# Editing an antibody Fv against a Thermoprotei DUF1610 protein

The target was a DUF1610 domain-containing protein from Thermoprotei, possibly a single domain of it.

Target sequence: MVSLVGVNASGHEGWIRFYCIICHKKMLVGNEPIYYCPKCAQTRGAYFCLADYKKVKGKCPFCDTELQLYL

The binding site spanned strand residues R17 and K25 to L28, loop residues including W15, I16, V29 to P33 and L71, and a helical patch of L50, Y53 and K54.

Starting antibody Fv: VH: EVQLVESGGGVVQPGRSLRLSCAASGFTFSESFMHWVRQAPGKGPEWVAVIGSRPWSRHSADSVKGRFTISRDNSFNTLYLQMNSLGPEDTAVYYCARFTVTRRSPGDYDYEFFWGQGTLVTVSS VL: QSVLTQPPSVSGAPGQRVTISCTGSSSNLGDGSNVHWYQQLPGRAPKLLIFDNDDRISGVPDRFSGSKSGTSASLAITGLQTEDEAYYYCQSVEDSTSELVFGGGTKVTVL

This is the structural model for those sequences.
């Protein structure tokens, strides 16, 4: 499980807000499904919206690892 | 079948406290992000708070920050909202809600933002 | 009062097309933002209708459609039917606070 840092005083979104690496959609935990590559998320920001998760057929386009639903 | 049943609403005087509960069933509660959303009579919904699977992963609206606390008890599949320093502006139906994603097959997903039936909180002198 | 602005009401005869606007700002309806639409029948909780700007939830008729352009979003109902009489809400996320934000709602009346 990936542990993320909470929102700081400037409204940083490090634990509840992510951006899709393909389409750059803004994603909020609990408002929509967010997928990630367990190998590439930290190094590349490999988070995916549902639409792009479907387009890449559930596999990370960088390392071919199965994408996981962020819980 | 997913069910969310809110309870604990009622009529209270300004300045008082109230604790709402939401009993959840039909899904893996401990792995779900959960929300409280409220709706004042005749108005649109207003988001109140969200809690993640970890007890420290909480975020609330500025309008209730410092007064309301969202929490959960995964042993009893129950979501809570502790509401302190209530004022007339807090009068609303309070819903617990859950965004759900269900996989039917690889690449085939359903989703729903499911809301309970709500519990009415009236803050009146 | 509501962060997102919707007309209070729209109306149409059966079979007609109605549209509901939802206007925000760059911080909640700008580039990369997503809008959900909800239908609320009297005495009921809201029910998700459109996900992610234009993606209909399973079971929602194709006469419902969503779109988003600039800092505005729109819900269109074609072939209006009597059961469509309800309140409709748009919802997005406010970037600066990471809060879900809703419109004030639009009552659709079927004449």
């Amino acid at each position: 499980m990936v542990s993320l840092v909470g929102v700081n005083a400037s409204g940083h979104e490090g634990w509840i807000r992510f951006y899709c690496i393909i389409c750059h959609k803004k994603m909020l935990v609990g408002n929509e499904p967010i997928y990630y590559c367990p190998k590439c998320a930290q190094t590349r920001g490999a988070y995916f919206c549902l639409a792009d998760y479907k387009k890449v057929k559930g596999k990370c386009p960088f390392c071919d690892t199965e994408l996981q639903l962020y819980l | 079948e997913v069910q969310l049943v809110e309870s604990g609403g009622g009529v209270v005087q300004p300045g008082r406290s109230l604790r709402l509960s939401c009993a959840a069933s039909g899904f893996t509660f401990s792995e779900s992000f959960m929300h409280w959303v409220r709706q004042a009579p005749g108005k649109g919904p207003e988001w109140v708070a969200v809690i993640g699977s970890r007890p420290w992963s909480r975020h609330s609206a500025d309008s209730v920050k410092g007064r309301f606390t969202i929490s959960r008890d995964n042993s009893f599949n129950t979501l809570y909202l502790q509401m302190n320093s209530l004022g007339p502006e807090d009068t609303a139906v309070y819903y617990c809600a859950r965004f759900t994603v269900t996989r039917r097959s690889p690449g085939d997903y359903d989703y729903e933002f499911f809301w309970g039936q709500g519990t009415l909180v009236t803050v009146s002198s | 009062q509501s962060v997102l602005t919707q007309p209070p009401s729209v109306s149409g005869a059966p079979g007609q097309r109605v549209t509901i606007s939802c206007t925000g700002s760059s911080s909640n309806l700008g580039d990369g933002s997503n809008v959900h639409w909800y239908q609320q029948l009297p005495g009921r909780a809201p029910k998700l209708l459109i996900f992610d700007n234009d993606d209909r939830i399973s079971g929602v008729p194709d006469r419902f459609s969503g779109s988003k352009s600039g800092t505005s979003a729109s819900l269109a109902i074609t072939g209006l039917q009597t059961e469509d009489e309800a309140y409709y809400y748009c919802q997005s996320v406010e970037d600066s606070t990471s809060e879900l934000v809703f419109g004030g709602g639009t009552k659709v009346t079927v004449l």

Binder residues carry H: for the heavy chain or L: for the light chain, and target residues have no prefix. Numbering is sequential along each chain. All structures and binding effects described here were computed rather than measured.

## 1. H:R54K

Set against the starting design, the H:R54K variant was indistinguishable in predicted binding and was not kept. Neither arginine nor lysine at this CDR-H2 position held a steady contact with the target, and the positive charge was preserved. Elsewhere, H:F33 gained packing on W15 and L:V93 on N31, while L:N34 lost its hydrogen bond to the K26 backbone.

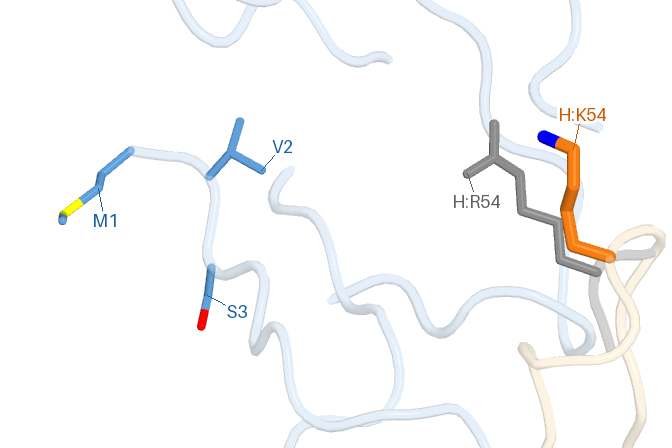
H:R54K with target M1, V2 and S3, showing the old side chain in gray, the new one in orange and the target in blue. Dashes in these pictures mark polar contacts in a single prediction; only those that persist from model to model count as bonds in the text.

## 2. L:S98T

Swapping in L:S98T gave a weaker predicted binder, so serine stayed. This CDR-L3 serine had rested against I16, whereas the threonine variant could not be placed reliably on the target. Threonine's extra methyl group may have crowded a close fit.

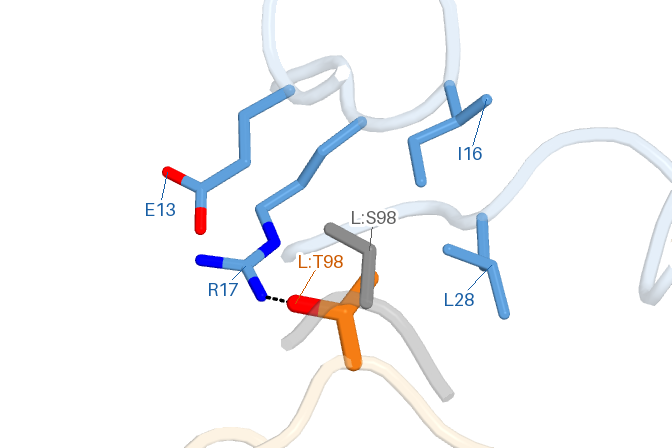
L:S98T with target E13, I16, R17 and L28.

## 3. H:R54Y

The computed effect of H:R54Y was to reduce target engagement, and the edit was dropped. The CDR-H2 arginine had no lasting target contact, and tyrosine left the binding mode uncertain, so contacts did not explain the loss. Since lysine was tolerated, the loop may prefer a flexible, positive side chain to an aromatic ring.

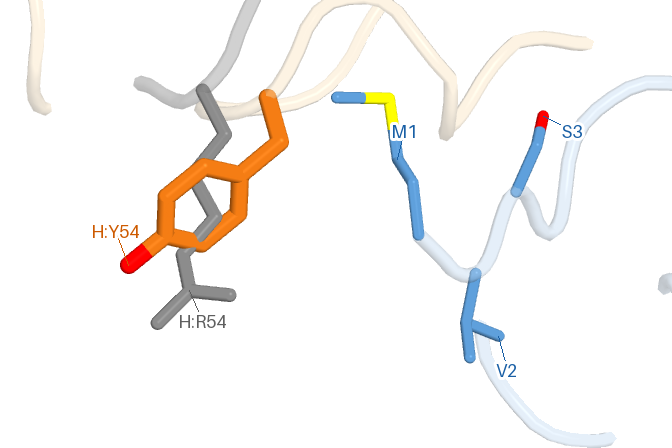
H:R54Y with target M1, V2 and S3.

## 4. H:F33L

Variant H:F33L behaved as an improved binder in the predictions and became the best design so far. In CDR-H1, phenylalanine had packed against V29, G30 and L71, and leucine kept V29 and L71. H:S53 gained a backbone-to-backbone hydrogen bond with L71, and L:V93 gained packing on N31. Hydrogen bonds from L:G32 to K26, and from L:N34 to K26 and E32, were lost. The smaller, still hydrophobic side chain may have let the heavy chain settle closer to L71.

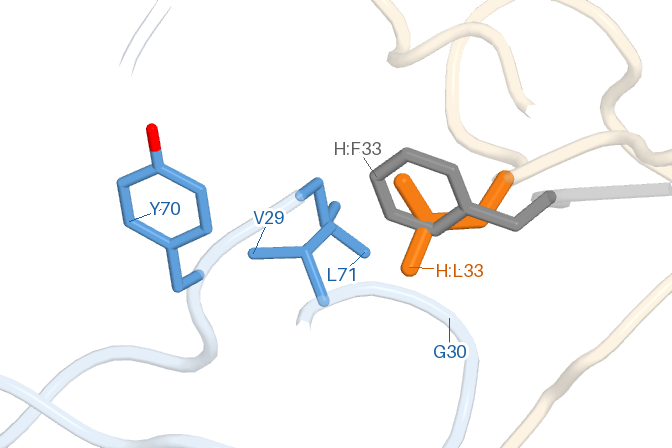
H:F33L with target V29, G30, Y70 and L71.

## 5. L:D31N

Placed in the best design so far, L:D31N seemed inconsequential for predicted binding and was not kept. Neither residue at this CDR-L1 position engaged the target consistently, which probably explains why removing the negative charge mattered little in this design.

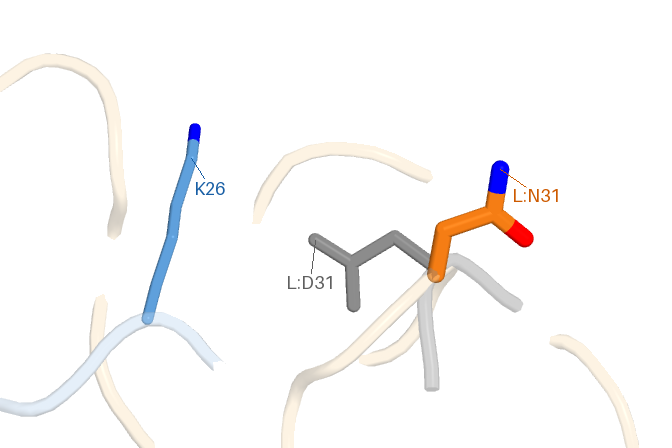
L:D31N with target K26.

## 6. H:L33R

Compared with the best design so far, the H:L33R variant was far inferior in modelled binding and was discarded. Leucine had lain against V29 and L71, while arginine yielded no dependable model of the complex. A long, charged side chain probably suited these nonpolar partners poorly, because burying a charge without a countercharge is costly.

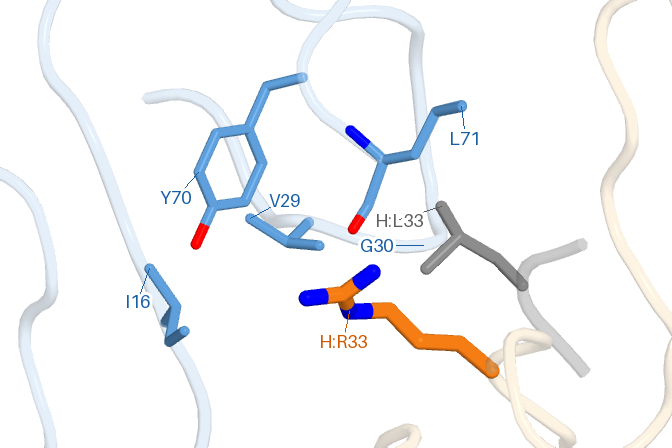
H:L33R with target I16, V29, G30, Y70 and L71.

## 7. L:D95K

With L:D95K swapped in, the binder ended up much weaker by prediction, so aspartate stayed. This CDR-L3 residue had formed salt bridges with R17 and K26. The lysine variant had no trustworthy placement, but reversing the charge presumably turned attraction to both basic residues into repulsion.

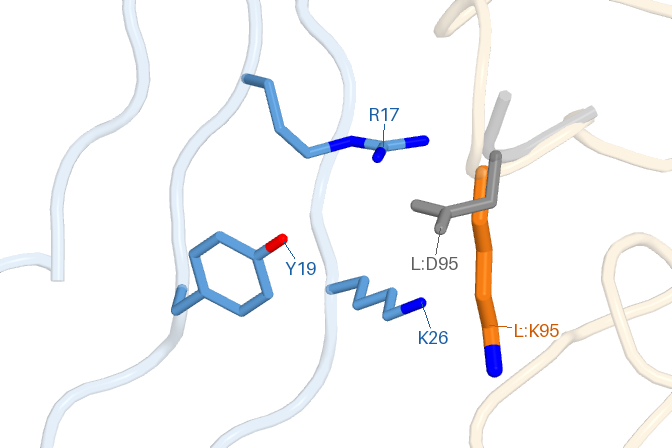
L:D95K, laid onto the earlier design's pose, with target R17, Y19 and K26.

## 8. L:S33W

L:S33W improved predicted target engagement and was carried forward alongside H:F33L. Serine at this CDR-L1 position had made no steady contact, whereas tryptophan lay across K26, M27 and L28. L:D31 also gained a backbone hydrogen bond to K26. The broad indole ring probably covered enough of the strand to outweigh the loss of the L:D52 salt bridge with K25 and of H:F99 packing on G30.

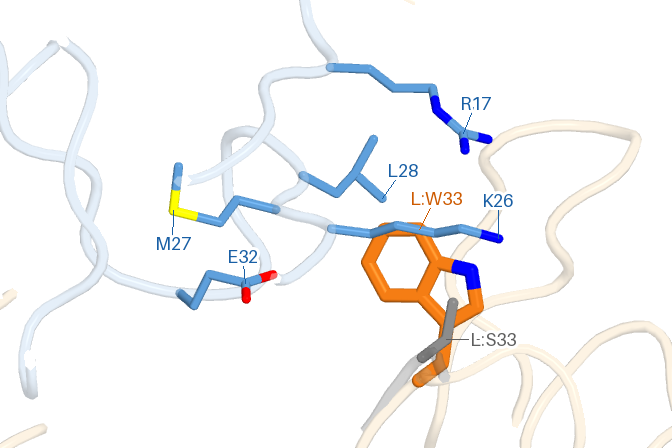
L:S33W with target R17, K26, M27, L28 and E32.

## 9. H:Y109L

Variant H:Y109L was modelled as a binder equivalent to the best design so far and was not kept. The CDR-H3 tyrosine had touched L50, Y53 and K54, while leucine reached only Y53. New packing of H:V101 on L69 may have offset the reduced coverage of the helix.

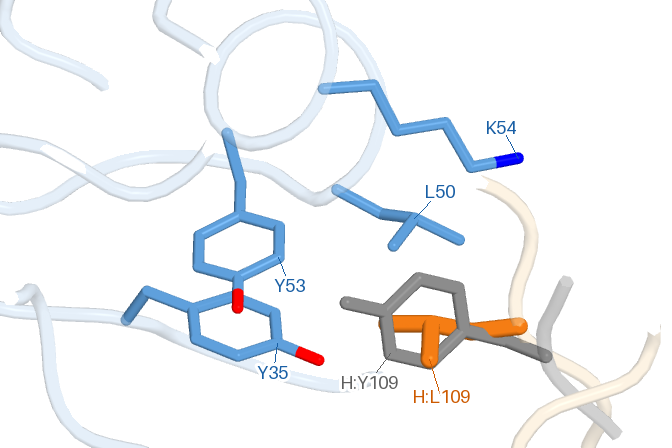
H:Y109L with target Y35, L50, Y53 and K54.

## 10. H:G107F

H:G107F appeared to make no real difference to computed binding, and glycine stayed. Both residues at this CDR-H3 position only grazed K54. Added bulk generally helps when it meets a surface, and this ring apparently found none to cover.

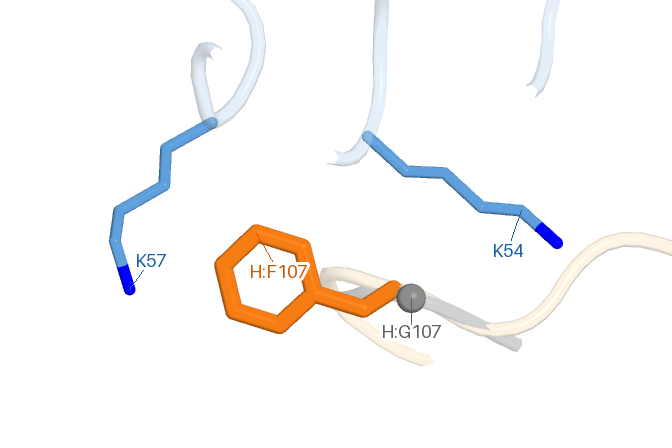
H:G107F with target K54 and K57.

## 11. H:V101I

Set against the best design so far, the H:V101I variant showed about the same predicted binding and was not adopted. Valine in CDR-H3 had packed on P33, and the larger isoleucine reached L50 and L69 as well. The contacts did not explain why this wider reach brought no gain.

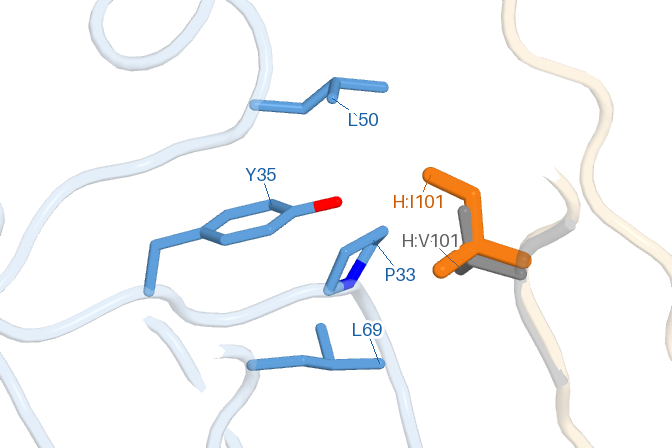
H:V101I with target P33, Y35, L50 and L69.

## 12. H:Y111M

Swapping in H:Y111M produced a stronger predicted binder, and the edit joined H:F33L + L:S33W. The CDR-H3 tyrosine had contacted P33 and L50, while methionine retained only P33. H:F99 regained G30 and H:V101 picked up L69, although the framework residue L:F51 lost its packing on E32 and P33. Replacing a rigid ring with a flexible, nonpolar chain may have let neighbouring CDR-H3 residues fit more snugly.

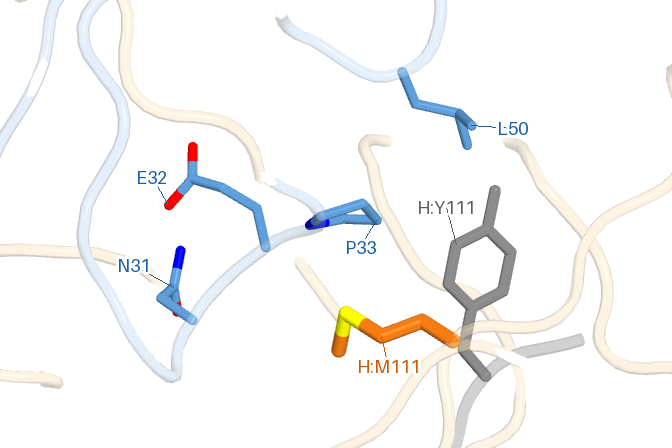
H:Y111M with target N31, E32, P33 and L50.

## 13. H:Y109L

With H:M111 now present, H:Y109L left predicted engagement comparable to the best design so far and was again set aside. Leucine kept the tyrosine's contacts with L50 and Y53 but lost K54. Similar results in both backgrounds suggested that the helical patch did not require an aromatic partner.

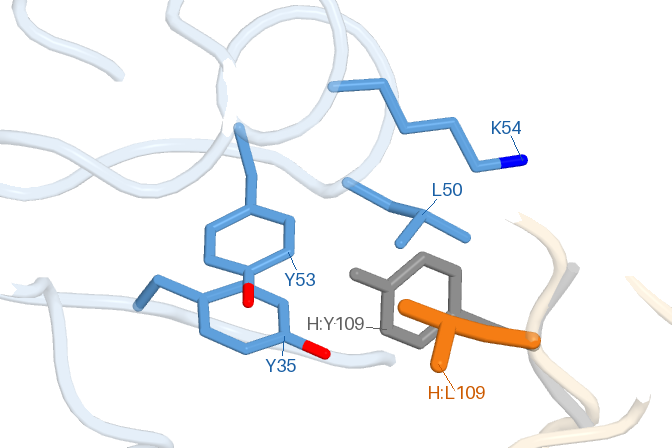
H:Y109L with target Y35, L50, Y53 and K54.

## 14. H:W56F

Variant H:W56F behaved much like the best design so far in the predictions, so tryptophan stayed. Neither aromatic residue at this CDR-H2 position maintained contact with the target. The binder shifted its placement, with no evident benefit or cost.

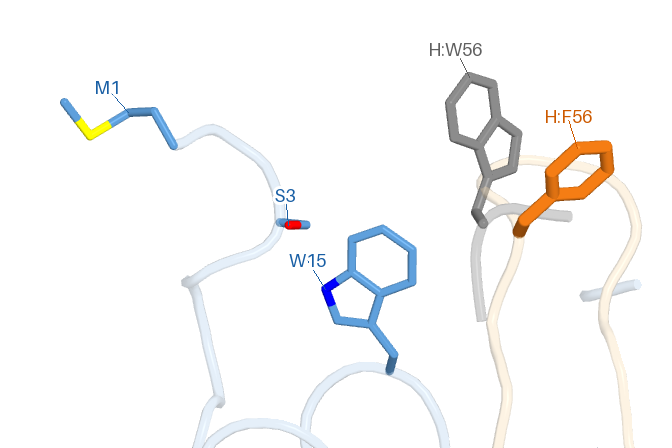
H:W56F with target M1, S3 and W15.

## 15. H:G107S

Introduced into the best design so far, H:G107S seemed neutral for modelled binding and was not kept. By this stage the glycine backbone formed a hydrogen bond to K54, which serine merely brushed. That bond may have been worth little, or new packing of H:V50 on W15 may have compensated.

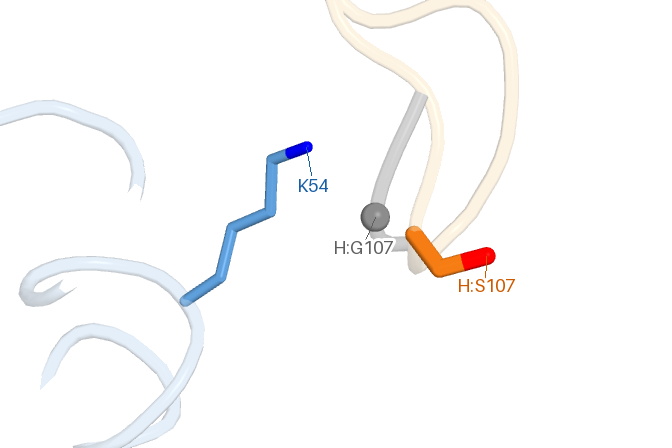
H:G107S with target K54.

## 16. L:S92H

Against the best design so far, the L:S92H variant proved far inferior in predicted binding and was rejected. Neither residue at this CDR-L3 position made steady target contact. However, the binder shifted, losing the H:S53 hydrogen bond to the L71 backbone, H:V101 packing on L69 and a salt bridge between L:D31 and K26. The bulkier histidine may have disturbed the antibody's own packing, with effects reaching both chains.

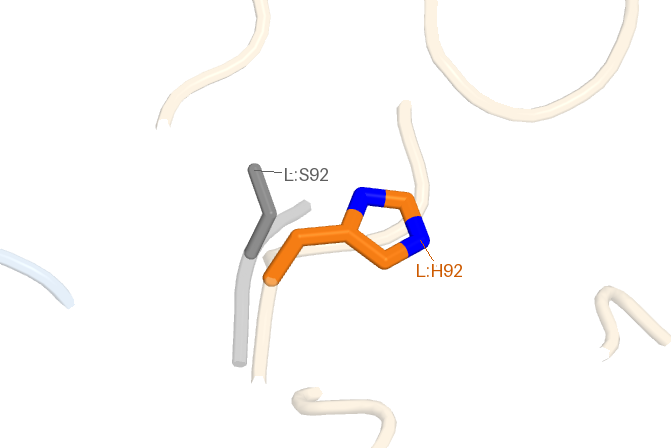
L:S92H, with no target residue close enough to be drawn.

## 17. H:Y109R

With H:Y109R swapped in, the design was expected to bind about as well as the best so far, and tyrosine stayed. Where tyrosine had packed on L50, Y53 and K54, arginine packed on L50 and hydrogen-bonded to Y53. This position may be open enough to water to accommodate a charge.

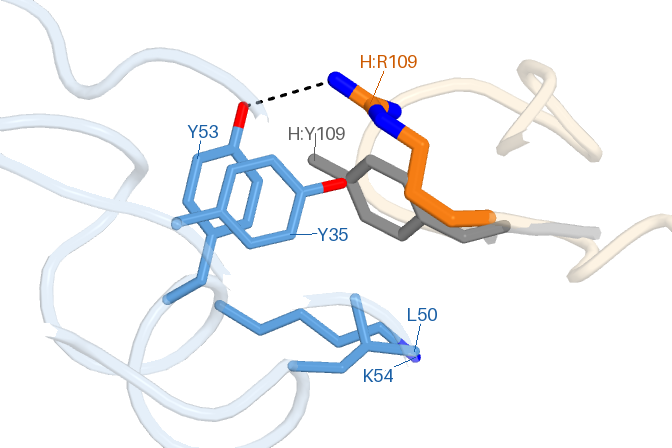
H:Y109R with target Y35, L50, Y53 and K54.

## 18. L:D95E

Computed target engagement with L:D95E was comparable to the best design so far, and the edit was not kept. Glutamate preserved aspartate's salt bridges with R17 and K26 and its backbone hydrogen bond to R17. Together with the lysine result, this suggested that charge mattered more here than exact length.

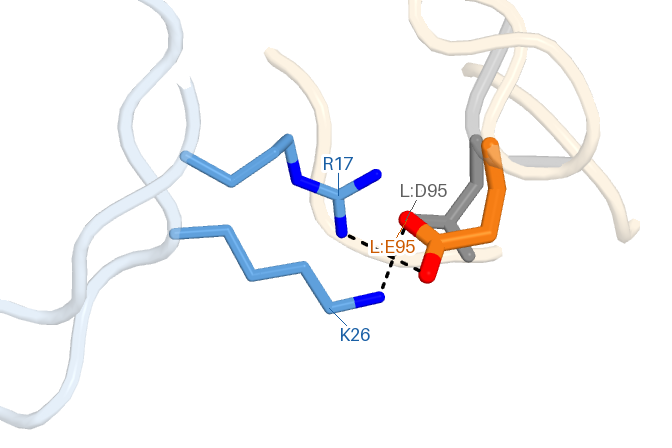
L:D95E with target R17 and K26.

## The final design

The overall best design was H:F33L + L:S33W + H:Y111M. Its predicted binding was far better than that of the starting design, and its interface was modelled with confidence.

Final sequence: VH: EVQLVESGGGVVQPGRSLRLSCAASGFTFSESLMHWVRQAPGKGPEWVAVIGSRPWSRHSADSVKGRFTISRDNSFNTLYLQMNSLGPEDTAVYYCARFTVTRRSPGDYDMEFFWGQGTLVTVSS VL: QSVLTQPPSVSGAPGQRVTISCTGSSSNLGDGWNVHWYQQLPGRAPKLLIFDNDDRISGVPDRFSGSKSGTSASLAITGLQTEDEAYYYCQSVEDSTSELVFGGGTKVTVL

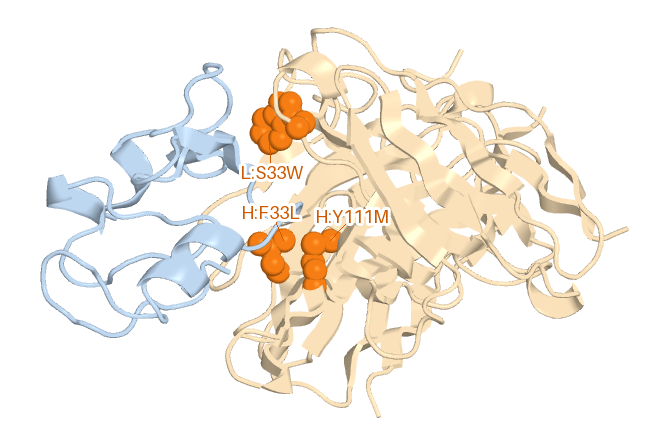
The whole final complex, with the target in pale blue, the binder in pale orange and the side chains from H:F33L + L:S33W + H:Y111M as orange spheres.

## What this target wants from a binder

The predictions favored hydrophobic side chains sized to each location: leucine at H:33 against V29 and L71, a broad tryptophan at L:33 over K26 to L28, and a flexible methionine at H:111 against P33. They also favored an acidic residue at L:95, either aspartate or glutamate, facing R17 and K26.

In the final model, the G30 to P33 loop was further held by packing from H:F99, H:V101, L:V93 and L:L100, and by hydrogen bonds from H:H35, L:H36 and L:Q91. Of these, only H:101 was varied, and it accepted isoleucine as readily as valine. The helix-facing positions were permissive, with tyrosine, leucine or arginine serving at H:109 and glycine, serine or phenylalanine at H:107.

The predictions most strongly disfavored a positive charge at H:33 or L:95 and histidine at L:92, with plain losses also for threonine at L:98 and tyrosine at H:54. They favored keeping the small serines at L:92 and L:98 and a flexible basic residue at H:54, even though neither L:92 nor H:54 steadily touched the target.